Mutational analysis of a minibinder for an IPExxxVDY family protein

The starting design is a helical minibinder of 90 residues, and its target is an IPExxxVDY family protein from Cytophagales. When the two are modelled together, the binder finds no well-defined position on the target, so none of its residues can yet be assigned a contact. All structures and outcomes described here are computed predictions, not laboratory measurements.

Target sequence: MKSKKLHIEYNYDFTLLGLATSAREYKLAWHINSALGVRLVKQQELSVEFLNDREITISHFLFKTEYSTFRLLKNKSLAGAGKSGFLLAELAHFDYLIMINDDGGFFDPDGTLTALKSIPVVEYLASININKLKEKENLIFE

Starting binder sequence: NEDAEEAFEFLVDLIEIYSGDKLVKVSDFMDIIVDALKEKSEEDAEKFKKLAKKFDNLDEDDEEKKEELYEELKELVEEVEFYEIFDKFR

The two are predicted to dock like this:
Amino acid sequence: MKSKKLHIEYNYDFTLLGLATSAREYKLAWHINSALGVRLVKQQELSVEFLNDREITISHFLFKTEYSTFRLLKNKSLAGAGKSGFLLAELAHFDYLIMINDDGGFFDPDGTLTALKSIPVVEYLASININKLKEKENLIFE
Amino acid sequence: NEDAEEAFEFLVDLIEIYSGDKLVKVSDFMDIIVDALKEKSEEDAEKFKKLAKKFDNLDEDDEEKKEELYEELKELVEEVEFYEIFDKFR
Repeated sequence: MKSKKLHIEYNYDFTLLGLATSAREYKLAWHINSALGVRLVKQQELSVEFLNDREITISHFLFKTEYSTFRLLKNKSLAGAGKSGFLLAELAHFDYLIMINDDGGFFDPDGTLTALKSIPVVEYLASININKLKEKENLIFE
Repeated sequence: NEDAEEAFEFLVDLIEIYSGDKLVKVSDFMDIIVDALKEKSEEDAEKFKKLAKKFDNLDEDDEEKKEELYEELKELVEEVEFYEIFDKFR
């Protein structure tokens, strides 16, 4: 009873996109900035802890305004000393995830999708239904 | 030189992506460029590395210093002929 109360309090009112590309992260961020007129800035890597003390490290970029956020997240962990893994394993076909929280209507949904699809290095882009994701709690940062 | 100017603008864009929040240093992401330049000239690679560290120490409110560093970058891009390896990065 009490444990489900905490889950219900999480806000999943954001747009989630999956993006497939062979481009490196800096090149994708550069193209997104150019296509959307946003200013993605590289953030400190996210450390995501899983059961059994598994931990992965995820690259991400952020653009934030007073009423909106746009996050670009690498879905696969950085190679290195730690074990590889996915931020969302059920979406392992996507190299990156895009999370948009837009209280002010800064991002036109159809216009944003069209602009992202026009980027030459974007091989595939899809909207993801967050409510059907089993792993959606991995997208709650901080 | 159009190629040099294009290369310069690309580097300015990357600096803004990586330095905007100051938690990620310009010098840390420039290692790819520094390593590529070392194959051509270790002296040129060191100049890039030193310039990247100057950006790490830049006060965002100091527009005069910011302009000076970008002019220094533009000159360095031309001096080291960075456009010869630019296609590896774009």

Each candidate is made from the template, the best design so far, and compared with it. Mutations are always in the binder, and target residues are identified as such.

1. D13E lengthens an acidic side chain in helix 1 by one methylene group. Like the rest of the starting design, D13 has no established partner. The prediction is worse binding, and the template is kept. The candidate also lacks a reliable placement, so contacts cannot explain the loss. Since the charge is conserved, side-chain length may be what matters.

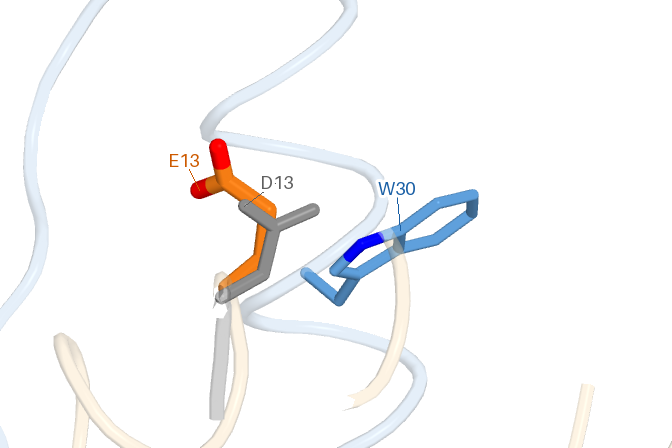
D13E near target W30, with the old side chain in gray, the new one in orange and the target in blue. These views use one predicted model apiece and draw its polar contacts as dashes; the description keeps to bonds found in a majority of the models.

2. F10V replaces an aromatic ring in helix 1, as yet without a known contact, with a small branched side chain. Versus the template, this candidate is probably the weaker binder, and it is set aside. Its position on the target remains uncertain. Valine offers less nonpolar surface than phenylalanine and is less suited to a helix, and either could contribute.

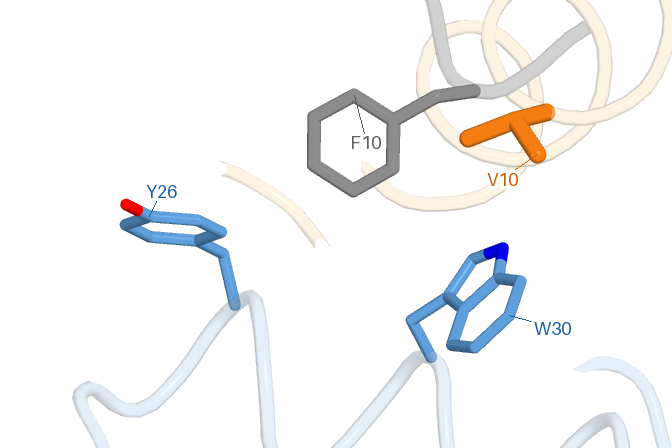
F10V, shown with target Y26 and W30.

3. I17D exchanges a hydrophobic residue of helix 1, also without assigned partners, for a short acidic one. The candidate is predicted to bind less tightly than the template and is dropped. No trustworthy contacts emerge. If this position becomes buried on binding, stripping water from a carboxylate would be a plausible cost.

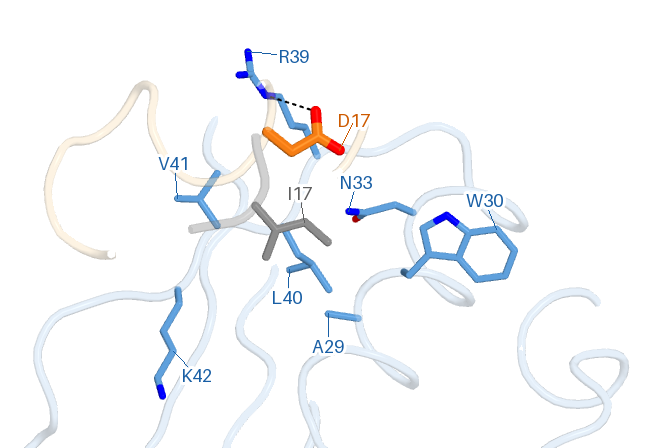
I17D among target residues including A29, W30, N33 and K42.

4. D13N+Y18F removes a charge and a hydroxyl from helix 1 while roughly preserving both shapes. Neither original residue has a defined contact. A loss in affinity is expected, so the template stands. The complex is still unresolved. One or both polar groups may be useful, but their effects cannot be separated.

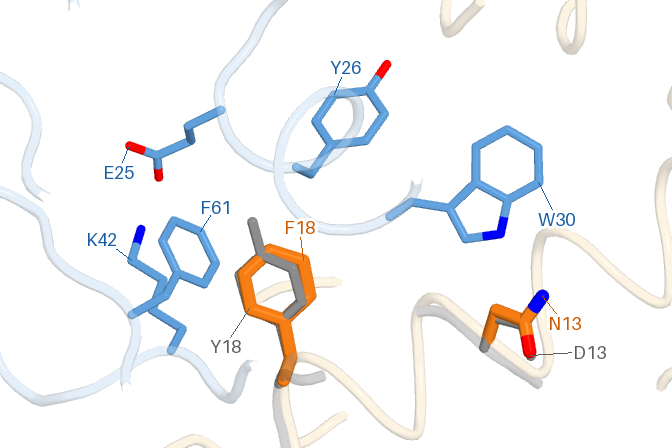
D13N+Y18F, shown with target E25, Y26, W30, K42 and F61.

5. F10L+L23A shrinks two hydrophobic residues of unknown contacts, one in helix 1 and one in the following loop. The modelled grip on the target loosens, and neither mutation is kept. Again there is no dependable interface to inspect. The result fits a preference for the ring at position 10, as in candidate 2, although L23A may share responsibility.

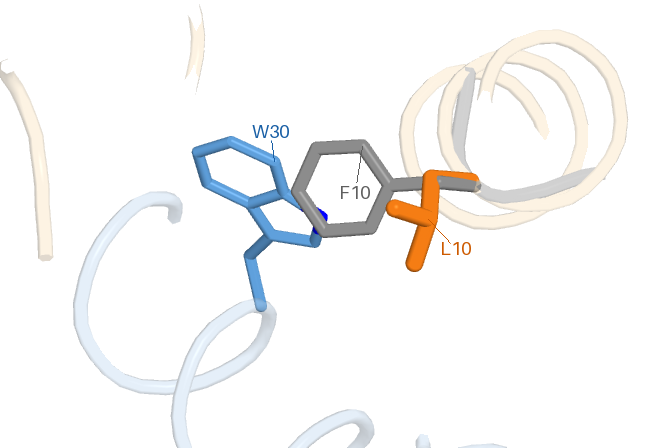
F10L near target W30, with the template laid onto the candidate's pose.

6. L14K puts a long, positively charged side chain in place of a helix 1 leucine with no established partner. Binding probably deteriorates, and leucine is retained. The binder still has no clear placement, so the reason is conjectural: position 14 may belong to a nonpolar face that accommodates charge poorly.

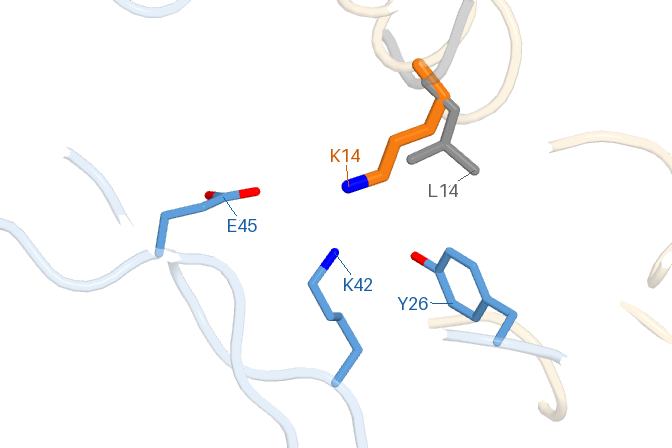
L14K with target Y26, K42 and E45, the template being laid onto the candidate's pose.

7. L23K makes the same exchange in the loop after helix 1, where the leucine likewise has no established partner. The prediction is far better binding, and this candidate becomes the template. The binder now takes a well-defined position, against a target surface that includes the helical residues Y26 and W30 and a nearby loop. K23 itself only grazes target Q44, which hardly explains so large a gain. Lysine may suit a partly exposed position better than leucine, or may discourage competing arrangements of the binder's loop.

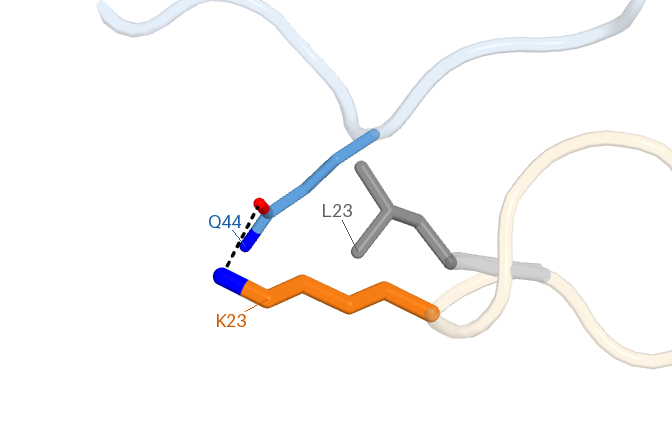
L23K beside target Q44.

8. G20V+R90W enlarges a loop glycine that lightly touches target V41 and replaces the terminal arginine, which lies against target W30. Versus the template, the candidate is probably a much weaker binder, and it is discarded. The defined binding position is lost. Valine may restrict or crowd the loop, or the rigid tryptophan may fail to fit where a flexible arginine does. Neither mutation is tested alone.

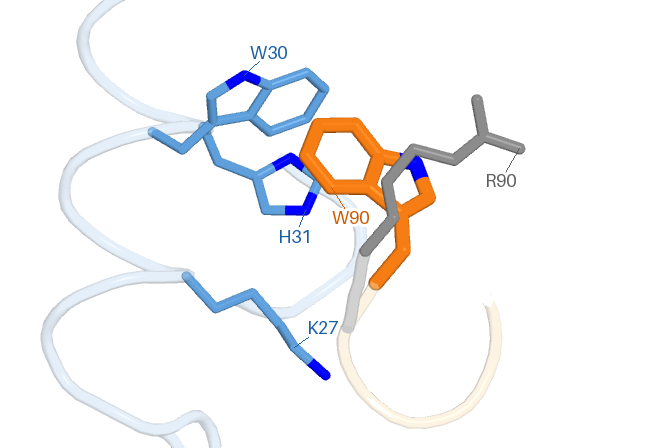
R90W with target K27, W30 and H31, the candidate being laid onto the template's pose.

9. F29V+D44N trims a helix 2 phenylalanine that rests against target Y26 and neutralizes a helix 3 aspartate that has no consistent target contact. The candidate is predicted to bind far more tightly, and both mutations join L23K in the template. V29 still meets target Y26, while the binder's N44 makes no lasting contact. A compact side chain may fit beside the tyrosine more comfortably than a second ring does. An indirect effect of D44N, through charge or folding, is also possible, so the gain belongs to the pair.

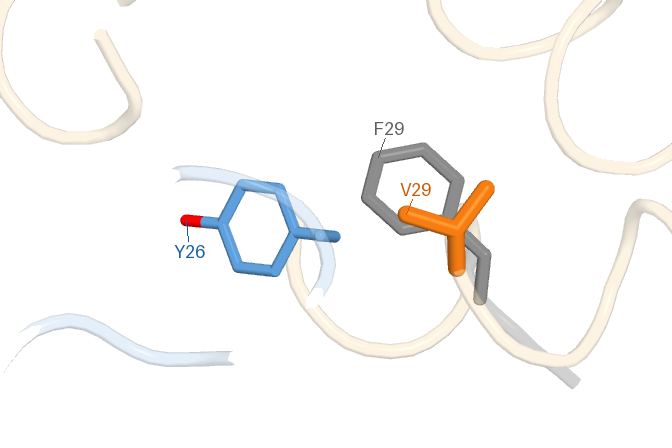
F29V beside target Y26.

10. F10V+V24D changes the ring that lies against target W30 and a loop valine that nestles against target K42 and Q43. A large loss in affinity is expected, and the template is unchanged. V10 still reaches W30, but D24 has no stable partner and the binder shifts. Binder Y18 leaves target F61, and binder D21 loses both its contact with target Q43 and its hydrogen bond to the backbone of target Q44. Aspartate gains no salt bridge with target K42, which suggests that this spot suits nonpolar packing. F10V was unfavorable alone on the starting design and may also contribute.

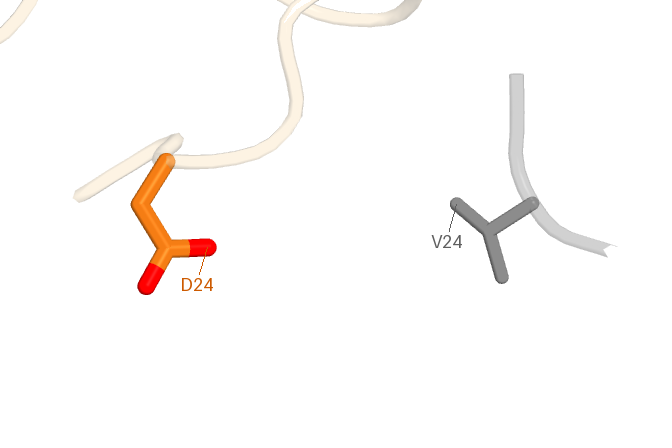
V24D, with the template laid onto the candidate's pose and no target residue close enough to draw.

11. F10M+D21G replaces the same ring with a flexible chain and removes the side chain of a loop aspartate. In the template, D21 touches target Q43 and hydrogen bonds to the backbone of target Q44. The modelled grip loosens greatly, and the pair is rejected. M10 stays against target W30, but G21 only brushes target V41. Binder K23 and R90 lose their packing against target Q44 and W30, respectively. A new salt bridge from binder E16 to target R39 apparently does not compensate. Glycine may release the loop from its anchor, though the share due to F10M is unknown.

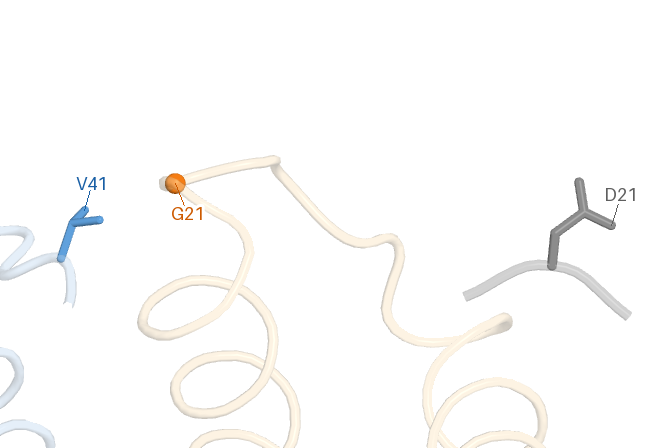
D21G near target V41, with the template laid onto the candidate's pose.

12. F10V+K23Y again removes the ring beside target W30, and places tyrosine at the loop lysine, which in this template rests against target Q44. Binding probably deteriorates sharply, so neither mutation is carried forward. The binder can no longer be placed reliably. Of the residues tried at position 23, only lysine appears in well-defined complexes, which suggests a preference for its charge or flexibility. F10V, however, complicates this comparison.

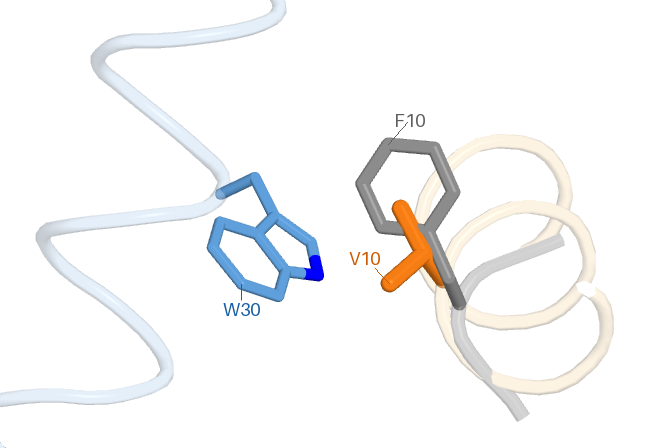
F10V beside target W30.

13. I17W+V24W introduces two bulky rings. In the template, I17 fits against target A29, W30 and F61, and its backbone hydrogen bonds to that of target K42, while V24 contacts target K42 and Q43. The prediction is far worse binding, and the template stays. No clear binding position survives. Tryptophan may be too large at either site. Together with I17D, this suggests that position 17 favors a hydrophobic residue of moderate size.

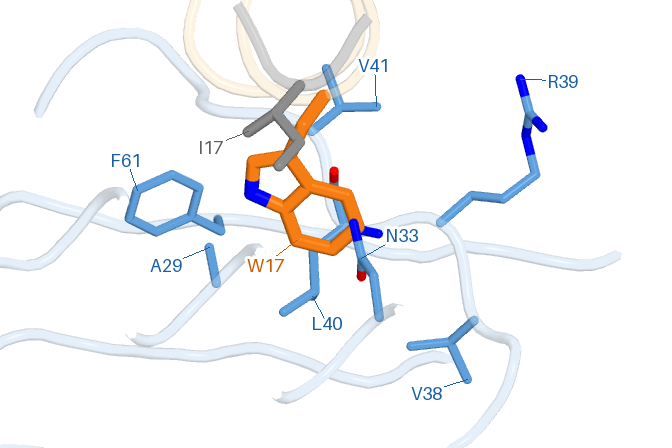
I17W among target residues including A29, N33, V41 and F61, the candidate being laid onto the template's pose.

14. F89N substitutes a small polar side chain for a helix 5 phenylalanine whose backbone hydrogen bonds to target Y26. Versus the template, this candidate is probably much the weaker binder, and it is not kept. Its placement on the target becomes uncertain. Asparagine has the same backbone groups, so the hydrogen bond alone does not explain the loss. The ring may hold the end of the binder in position for that bond to form.

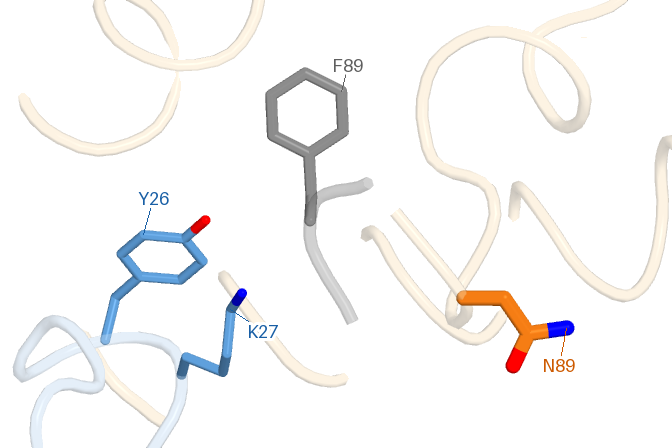
F89N with target Y26 and K27, the candidate being laid onto the template's pose.

15. G20E+R90L adds an acidic side chain at the glycine that skims target V41 and puts leucine in place of the arginine against target W30. The candidate is predicted to bind far less tightly and is set aside. It has no dependable interface. As in candidate 8, the loop may need glycine's conformational freedom, or the target's indole may favor arginine's long, cationic side chain. Because these positions change together both times, the two explanations remain entangled.

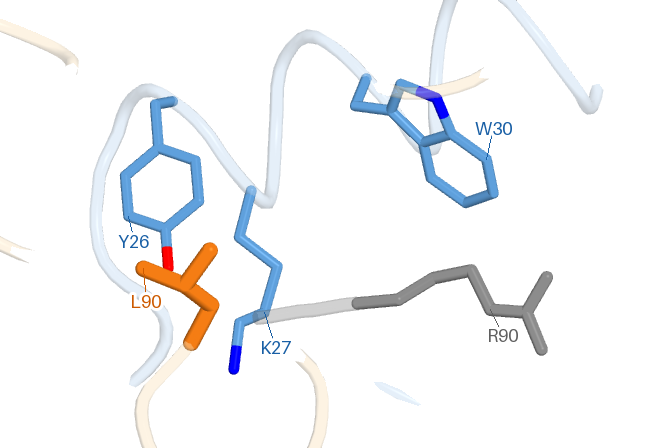
R90L with target Y26, K27 and W30, the candidate being laid onto the template's pose.

16. Y18V+I32Y removes a ring from helix 1 and adds one to helix 2. Y18 contacts target Y26, K42 and F61, and I32 contacts target R24 and Y26. A large loss in affinity is expected, and the template is retained. The model no longer settles on a complex. Both mutations alter the surroundings of target Y26, where valine could leave a gap and the added tyrosine could cause crowding.

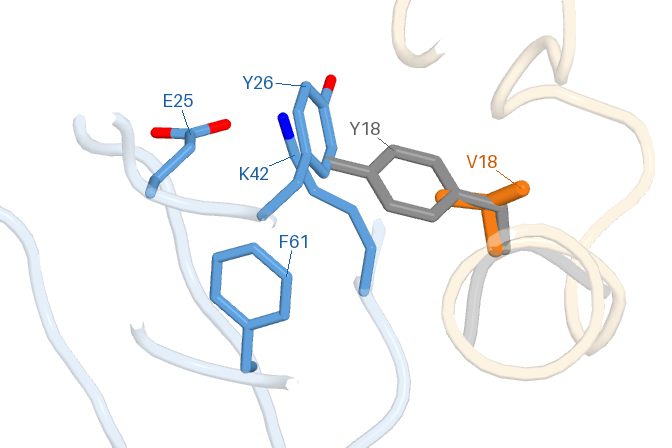
Y18V, shown with target E25, Y26, K42 and F61.

The best design overall is candidate 9, which carries L23K+F29V+D44N. It has a confidently modelled interface and is predicted to bind far better than the starting design.

Final binder sequence: NEDAEEAFEFLVDLIEIYSGDKKVKVSDVMDIIVDALKEKSEENAEKFKKLAKKFDNLDEDDEEKKEELYEELKELVEEVEFYEIFDKFR

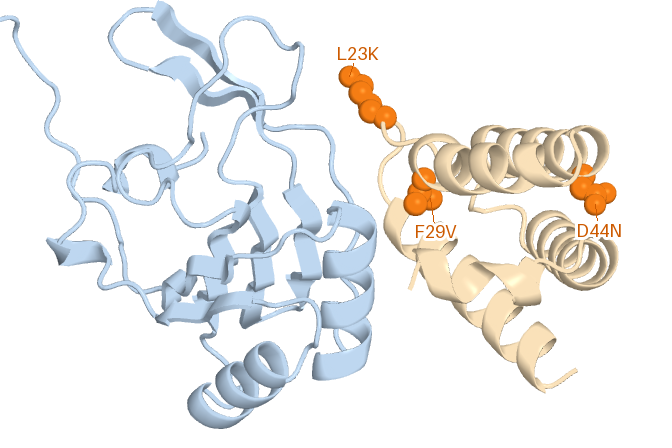
The whole final complex, with the target in pale blue, the binder in pale orange and the side chains of L23K+F29V+D44N as orange spheres.

The predictions favor a binder that covers the target's aromatic residues Y26, W30 and F61 with closely fitted, mostly nonpolar side chains. In helix 1, aromatic F10 and aliphatic L14 lie against target W30, and the short, acidic D13 hydrogen bonds to it. Medium-sized I17 and aromatic Y18 span the target's helix and its F61. Target Y26 is surrounded by binder L14, Y18 and the branched aliphatic residues V29 and I32. At the binder's end, the favored arrangement has phenylalanine at 89, its backbone bonded to target Y26, and arginine at 90 against target W30.

Along the target loop from V41 to Q44, the predictions favor a binder loop with glycine at 20, a hydrogen-bonding aspartate at 21, lysine at 23 and a small hydrophobic residue at 24. Single mutations argue against valine at 10, glutamate at 13, lysine at 14, aspartate at 17, leucine at 23 and asparagine at 89. Paired mutations add less certain cautions against shrinking 18 or 21, placing charge or bulk at 24, putting aromatic rings at 29 or 32, and replacing G20 and R90 together.